Nanobody variants against a Bacteroidota copper chaperone

The site on this Bacteroidota copper chaperone is a largely helical surface where acidic side chains lie among hydrophobic ones. Covering hydrophobic groups is generally favorable, but taking water away from a carboxylate is costly, and a binder here has to reconcile the two. Every structure and binding effect described below is a computational prediction, not a measurement.

Target sequence: MKTYRFKTNIHCSNCVRSVSAFLNDSKIQHWEVDTHHPDKILTVNTEVLSADEVKALVEEAGFDAQALQND

Starting nanobody: QVQLQESGGGLVQAGSSLRLACAATGSTFNIVSMGWYRQAPGKQRGMVAIILDTGLTVYADSVKGRFTISRDNAKNTVYLQMNSLKPEDTATYYCHARQRDYSRGPRGYTHYWGQGTQVTVSS

Structure prediction before any mutation:
């Protein structure tokens, strides 16, 4: 299980709904956005996707994502 | 400039299959995604299927298992194979492409839409 975290601009409930169309996928086990955090942190748990692939999904949904390097 | 031309729509009976094609022409380098959206009367346009330049595909829940998007990189053409069609799939289907446009800054994109092709599924 891989866990990725991104700084994003996903800031509102409609934004979360829009991105959910792209992140609600069998290849993603869990995702959540902390819209109350200043950085709008997206957390994604996946067995098979890379960080770049998750970033591409967020960008396709119309938002920005910058991977947080903690590892 | 990119031009998108859809083909393959039509009137079919429920349970039938159709294959849509969308050819991109013009200045087609740096296209980062192509896909299909649809709009039924009185509804908002919604995503159906998208294929990224990485090969990753995304589907709306209502079409998973029935529709398949694919891409012919040599021809800049994407296809939507639509199986087990239902009357609720009736809509105008629009091809969409997203292209990286560095003239608009490092995060710039230009979006292109086809003219739409009608798919009608009768009972």
């Amino acid at each position: 299980m891989k866990t990725y975290r991104f700084k994003t601009n996903i800031h509102c409930s409609n934004c979360v709904r829009s991105v959910s169309a792209f992140l609600n996928d069998s290849k993603i086990q869990h995702w959540e956005v902390d819209t109350h955090h200043p950085d709008k942190i997206l957390t994604v748990n996946t067995e098979v996707l890379s960080a770049d692939e998750v970033k591409a999904l967020v960008e396709e949904a119309g938002f920005d994502a910058q991977a947080l390097q903690n590892d | 400039q990119v031009q998108l031309q859809e083909s393959g729509g039509g009137l079919v009976q429920a349970g039938s299959s159709l294959r849509l094609a969308c050819a991109a022409t013009g200045s087609t380098f740096n296209i980062v995604s192509m896909g299909w959206y649809r709009q039924a009367p009185g509804k908002q346009r919604g995503m159906v299927a998208i294929i990224l330049d990485t090969g990753l595909t995304v589907y709306a829940d209502s079409v998973k298992g029935r529709f398949t998007i694919s891409r012919d990189n040599a021809k800049n053409t994407v296809y939507l194979q639509m199986n087990s069609l239902k009357p609720e799939d009736t809509a105008t289907y629009y091809c969409h492409a997203r292209q990286r446009d560095y003239s608009r800054g490092p995060r710039g994109y230009t979006h292109y839409w086809g003219q739409g092709t009608q798919v009608t599924v009768s009972s």

Residues are numbered sequentially along each chain, not by an antibody scheme. All mutations are in the nanobody, and each variant is compared with the parent sequence, the best design up to that point.

The first variant carries L56->S in CDR2. The starting nanobody has no reliable placement on the target, so L56 has no assignable contacts. The sequence containing L56->S is predicted to bind more loosely. It cannot be placed reliably either, which leaves no structural explanation, and the starting sequence remains the parent.

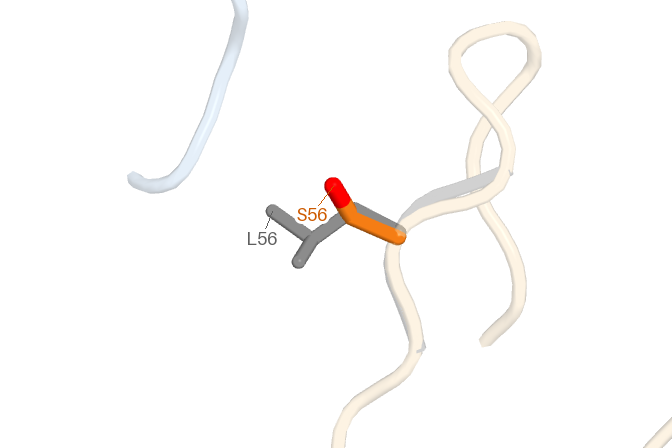
L56->S with the old binder laid onto the new pose, the old side chain gray and the new one orange; target residues, blue in close-ups, are too distant to appear here. Throughout, dashed lines are the polar contacts of just the one model drawn; some don't hold up in repeat predictions, and the text doesn't count them.

I50->V removes one methyl group from another CDR2 residue whose contacts are undefined. Applied to this binder, the mutation is predicted to be beneficial for binding. The nanobody now takes a defined position, with V50 against target E60. The smaller branched side chain may fit more easily in a tight space. This variant becomes the parent sequence.

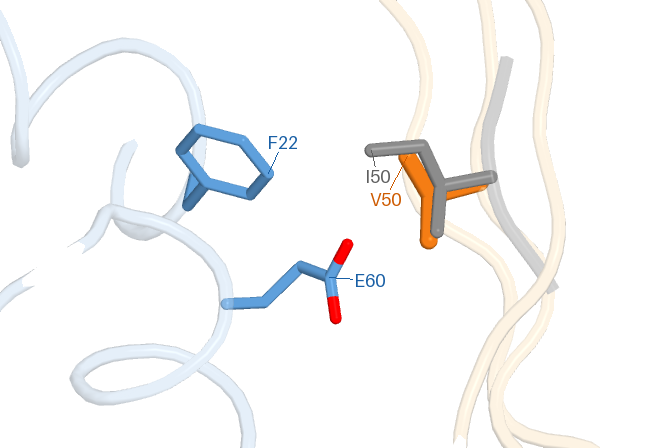
I50->V, shown with target F22 and E60.

S33->G in CDR1 comes with T54->P in CDR2. S33 hydrogen bonds to target E60, while T54 only grazes target E53. The predicted verdict is strongly destabilizing, and the pair is dropped. The model no longer settles on a binding position. Loss of the serine hydroxyl or proline's constraint on the loop could be responsible.

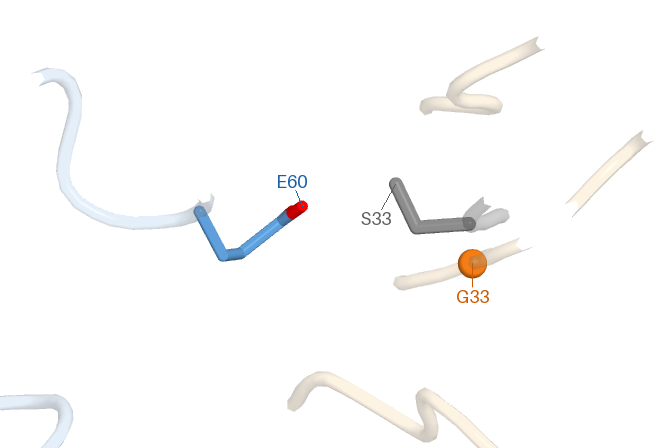
S33->G beside target E60.

The next variant combines V50->I, at the contact with target E60, and T54->S, at the faint contact with target E53. This sequence is predicted to bind far more loosely and is set aside. Its placement is uncertain, as it was in the earlier sequences with I50. That casts suspicion on isoleucine, although the serine may contribute.

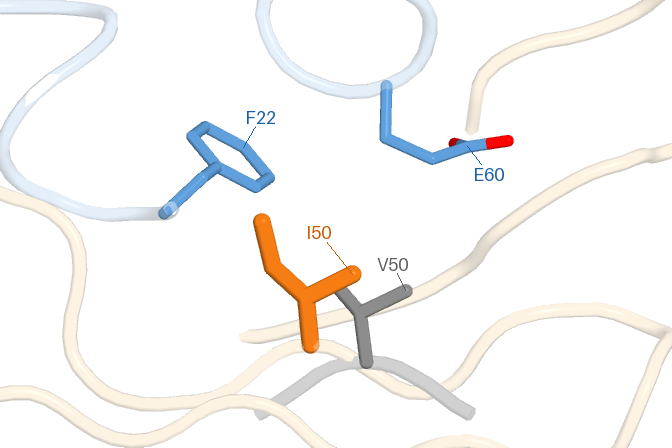
V50->I, shown with target F22 and E60.

L56->H replaces a leucine that rests against target K27, L49, E53 and L57. The mutation is predicted to be highly detrimental to binding, so L56 stays. No dependable complex emerges. A flat, polar imidazole probably suits this patch poorly, since two leucines and the carbon stems of two charged residues offer it mainly nonpolar surface.

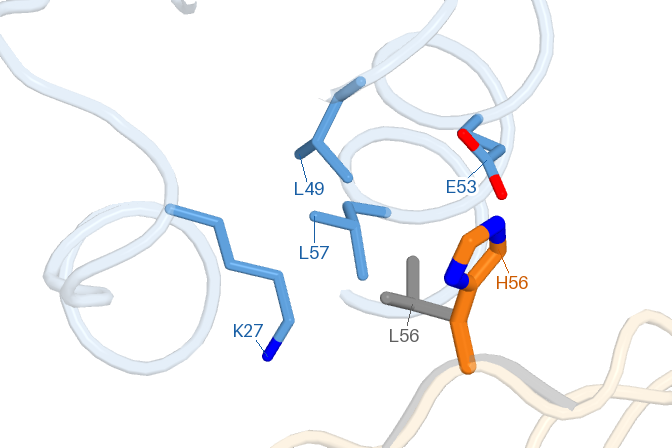
L56->H laid onto the parent's pose, among target K27, L49, E53 and L57.

In CDR3, R98->N changes an arginine that lies along target E59 and E60 and forms a salt bridge with the latter. The computed verdict is strongly destabilizing, and the parent is retained. The variant has no clear binding position. Asparagine is short and uncharged, and may be unable to replace either the packing or the ion pair.

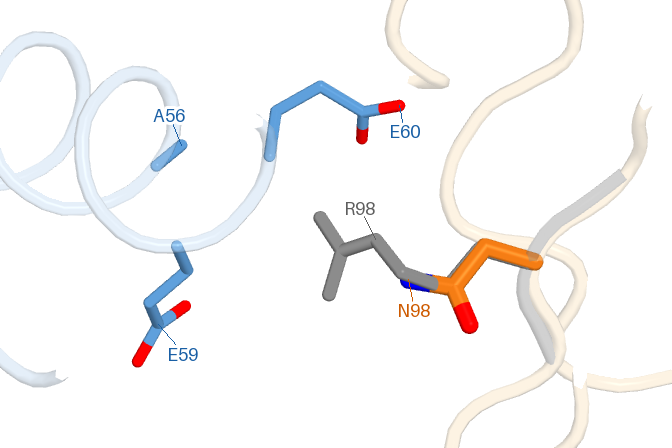
R98->N laid onto the parent's pose, near target A56, E59 and E60.

R98->H alters the same arginine, together with Y109->E, which replaces a CDR3 tyrosine hydrogen bonded to target E59. The sequence containing both is predicted to bind more tightly and becomes the parent. H98 and E109 both touch target E59, but the salt bridge from position 98 is gone, and E109 sits near the like charges of target E59 and D64. Elsewhere, framework Y37 gains packing with target F22 and a hydrogen bond to target E60. Binder L52 reaches target E53, while binder L56 loses target L57. The new contacts may outweigh the electrostatic cost, though neither mutation can be credited alone.

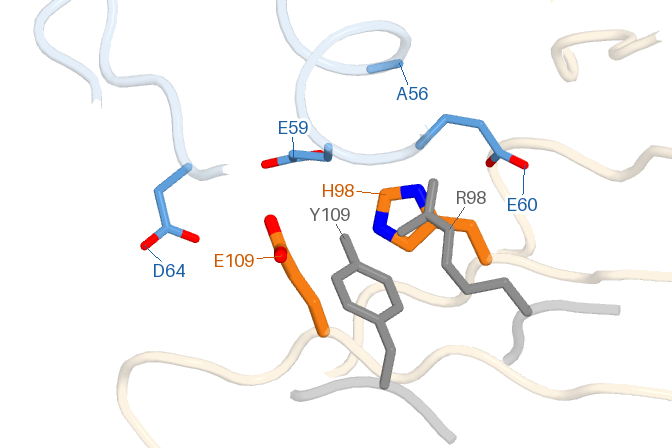
R98->H and Y109->E with target A56, E59, E60 and D64.

T57->I is paired with E109->S. T57 in CDR2 makes a backbone hydrogen bond with target K27, and E109 leans on target E59. The pair is predicted to be detrimental to binding and is not kept. I57 only brushes target D25 and K27, and S109 has no lasting contact. Binder L56 regains target L57, but binder V58 loses it, and binder R100 loses its salt bridge to target D52. Relieving the charge repulsion apparently does not make up for these losses.

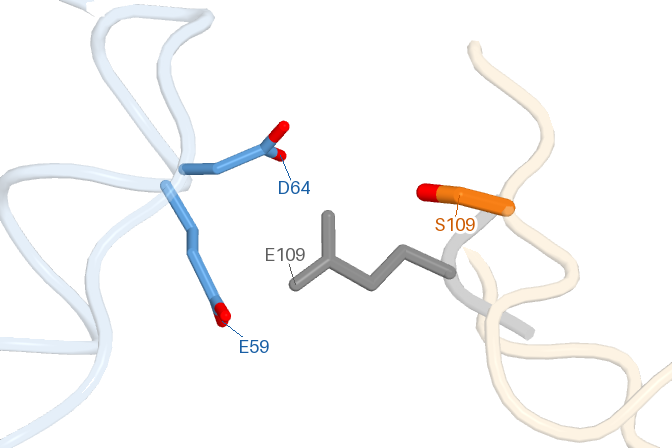
E109->S, shown with target E59 and D64.

S33->N and H98->W enlarge two residues, the first hydrogen bonded to target E60 and the second resting on target E59. The predicted verdict is strongly destabilizing, so the parent stands. The complex becomes poorly defined. Either larger side chain could crowd the adjacent glutamates.

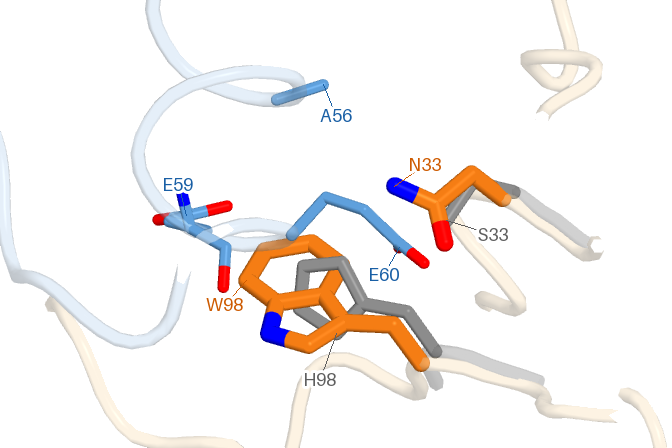
H98->W and S33->N laid onto the parent's pose, with target A56, E59 and E60.

R100->S replaces a CDR3 arginine that forms salt bridges with target D52 and E59. The sequence containing it is expected to bind far more loosely, and R100 stays. No reliable placement remains. Serine has neither the charge nor the reach to join two carboxylates, which suggests that this arginine is an anchor.

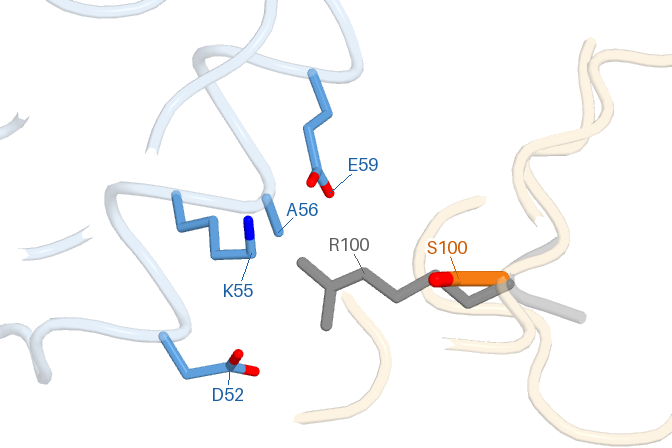
R100->S laid onto the parent's pose, with target D52, K55, A56 and E59.

L56->I comes with R100->Y. L56 now contacts target K27, L49 and E53, while R100 bridges target D52 and E59. Together the mutations are predicted to be highly detrimental and are discarded. The binding position is again unresolved. Given the serine result at position 100, losing the positive charge is the likelier cause.

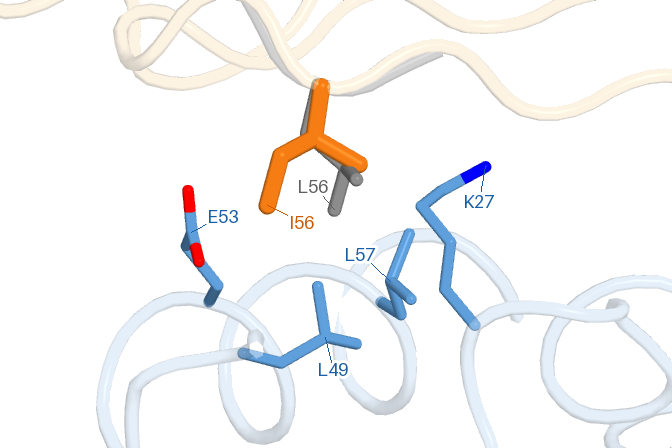
L56->I laid onto the parent's pose, among target K27, L49, E53 and L57.

Another variant joins the same L56->I mutation to T54->H. In this parent, T54 both touches and hydrogen bonds to target E53. The computed verdict is strongly destabilizing, and the parent is unchanged. The model gives no trustworthy interface. Histidine may be too bulky to reproduce threonine's hydrogen bond, but its effect is not isolated.

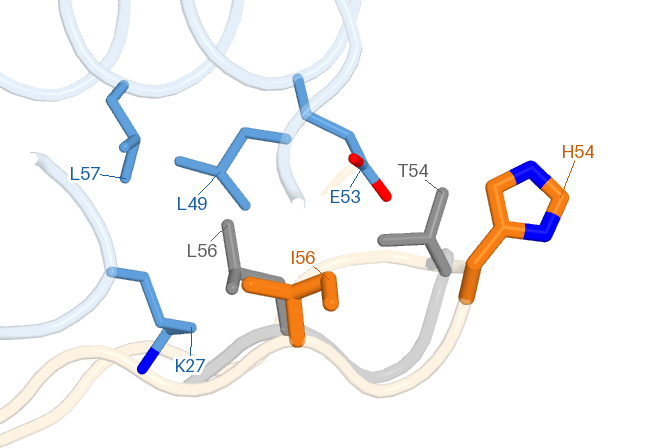
L56->I and T54->H with target K27, L49, E53 and L57.

L52->V and V58->F reshape the hydrophobic face of CDR2. L52 covers target E53, A56 and L57, and V58 meets target F22 and L57. This sequence is predicted to bind far more loosely and is dropped. It finds no settled position. Both replacements are hydrophobic, so shape is the probable issue: valine could leave a gap, or phenylalanine could hold the surfaces apart.

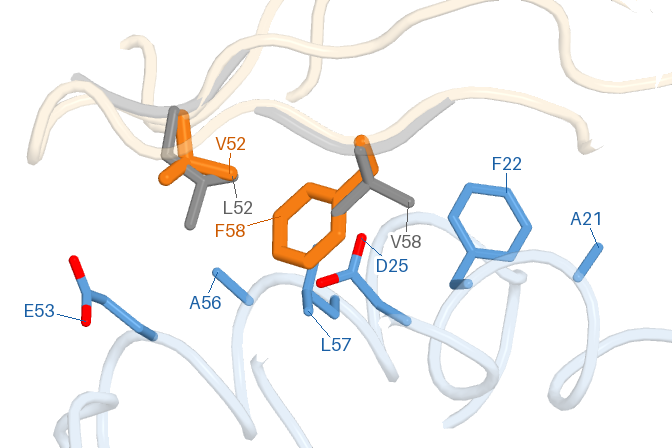
V58->F and L52->V laid onto the parent's pose, with target A21, F22, D25, E53, A56 and L57.

V50->I and H98->R restore two starting residues. V50 sits against target F22 and E60, and H98 against target E59. The pair is predicted to be detrimental to binding and is not carried forward. I50 keeps both neighbors, and R98 forms salt bridges with target E59 and E60 plus a hydrogen bond to the backbone of target A56. However, binder Y37 and H96 lose their hydrogen bonds to target E60, and target L57 trades contact with binder L52 for binder L56. The added ion pairs seem not to compensate for the disturbed network around target E60.

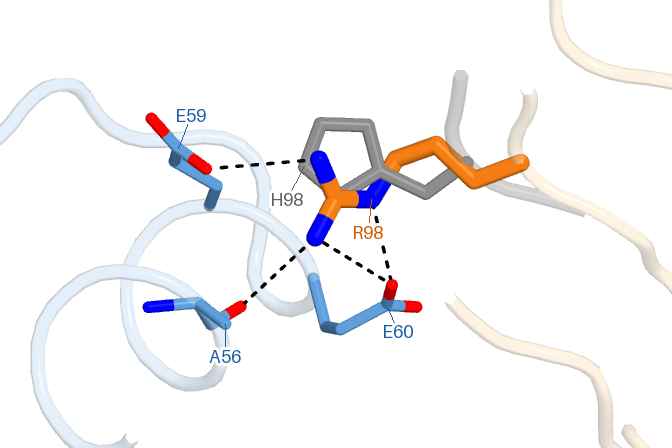
H98->R, shown with target A56, E59 and E60.

N30->G in CDR1 accompanies L56->I. N30 makes no persistent contact, and L56 lies against target K27, L49 and E53. The predicted verdict is stabilizing, and both mutations enter the parent sequence. G30 also stays clear of the target, while I56 touches target K27 and L49, so the contacts do not explain the gain. Isoleucine is tolerated here, which points toward R100->Y and T54->H as the liabilities in its earlier pairings.

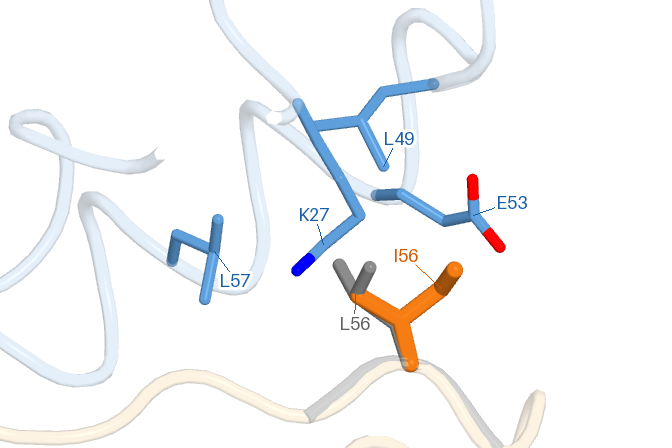
L56->I among target K27, L49, E53 and L57.

H98->Y comes with Y102->K, both in CDR3. H98 rests on target E59, and Y102 has no consistent partner. The sequence containing them is predicted to bind more tightly and becomes the parent. Y98 keeps the packing and adds a hydrogen bond to target E59, a plausible source of the gain. K102 makes no lasting contact, although its charge might help at a distance from this acidic site.

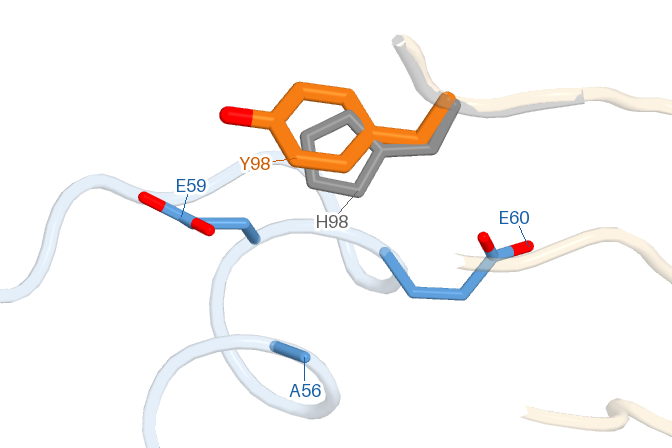
H98->Y with target A56, E59 and E60.

T54->S and T57->V alter two CDR2 threonines. T54 touches and hydrogen bonds to target E53, and T57 has its backbone hydrogen bond with target K27. The pair is predicted to be highly detrimental, and both threonines stay. The nanobody can no longer be placed reliably. One mutation removes a methyl and the other a hydroxyl, and either group might help to hold the loop in shape.

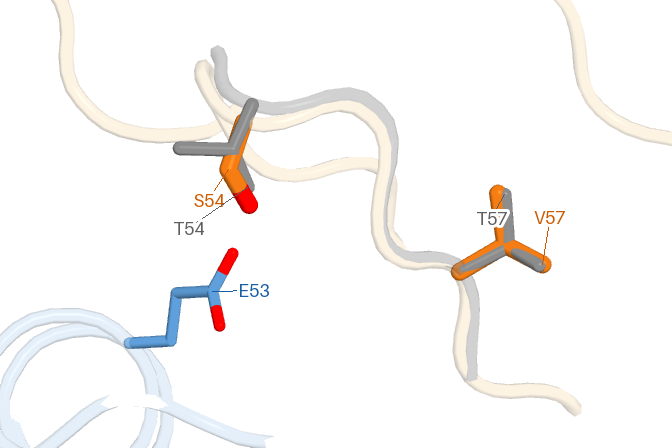
T54->S and T57->V laid onto the parent's pose, with target E53.

V50->K puts lysine where valine contacts target F22 and E60. The computed verdict is strongly destabilizing, and V50 is retained. No well-defined complex results. Despite the nearby glutamate, a long charged side chain probably fits badly in a confined space beside phenylalanine.

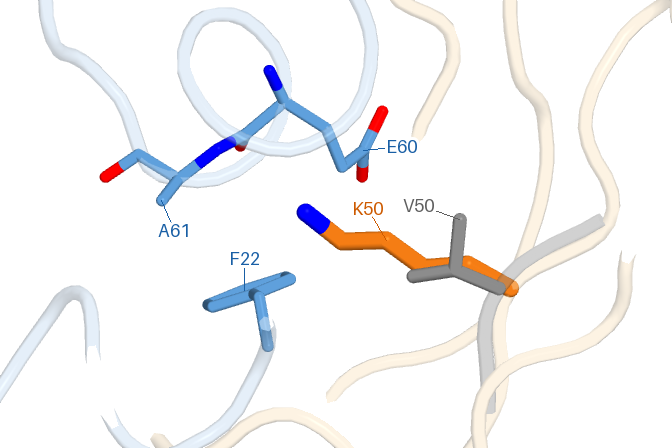
V50->K laid onto the parent's pose, with target F22, E60 and A61.

The best design overall carries N30->G, I50->V, L56->I, R98->Y, Y102->K and Y109->E. It has a confidently modelled interface and is predicted to bind far better than the starting nanobody.

Final sequence: QVQLQESGGGLVQAGSSLRLACAATGSTFGIVSMGWYRQAPGKQRGMVAVILDTGITVYADSVKGRFTISRDNAKNTVYLQMNSLKPEDTATYYCHAYQRDKSRGPRGETHYWGQGTQVTVSS

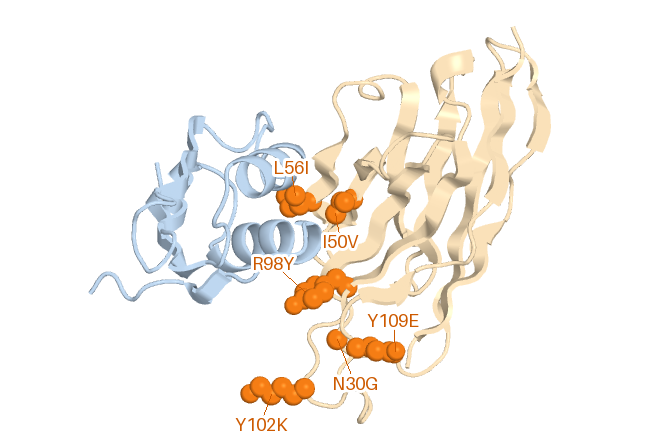
The whole final complex, with the target pale blue, the binder pale orange and the side chains that differ from the start as orange spheres.

The predictions favor closely fitted hydrophobic side chains over the target's nonpolar patch. Binder M47, V50 and V58 gather around target F22 together with binder Y37, binder L52 covers target A56 and L57, and binder I56 lies against target K27, L49 and E53. Valine is the preferred residue among those tried at position 50, and position 56 suits leucine or isoleucine.

For the target's carboxylates, the predictions favor well-placed hydrogen bond donors and an arginine at position 100. Binder S33, Y37 and H96 hydrogen bond to target E60, with binder H111 packed alongside. Binder T54 pairs with target E53, binder Y98 with target E59, and binder R100 spans target D52 and E59.

The modelled results argue against lysine at position 50, serine or histidine at 56, asparagine at 98 and removal of R100. Changes at binder positions 33, 52, 54, 57 and 58 also fare poorly, though they are seen only in pairs. Positive charge alone is a poor guide on this acidic surface: it is expected to help where it leaves the hydrophobic fit and the hydrogen bonds around target E60 intact.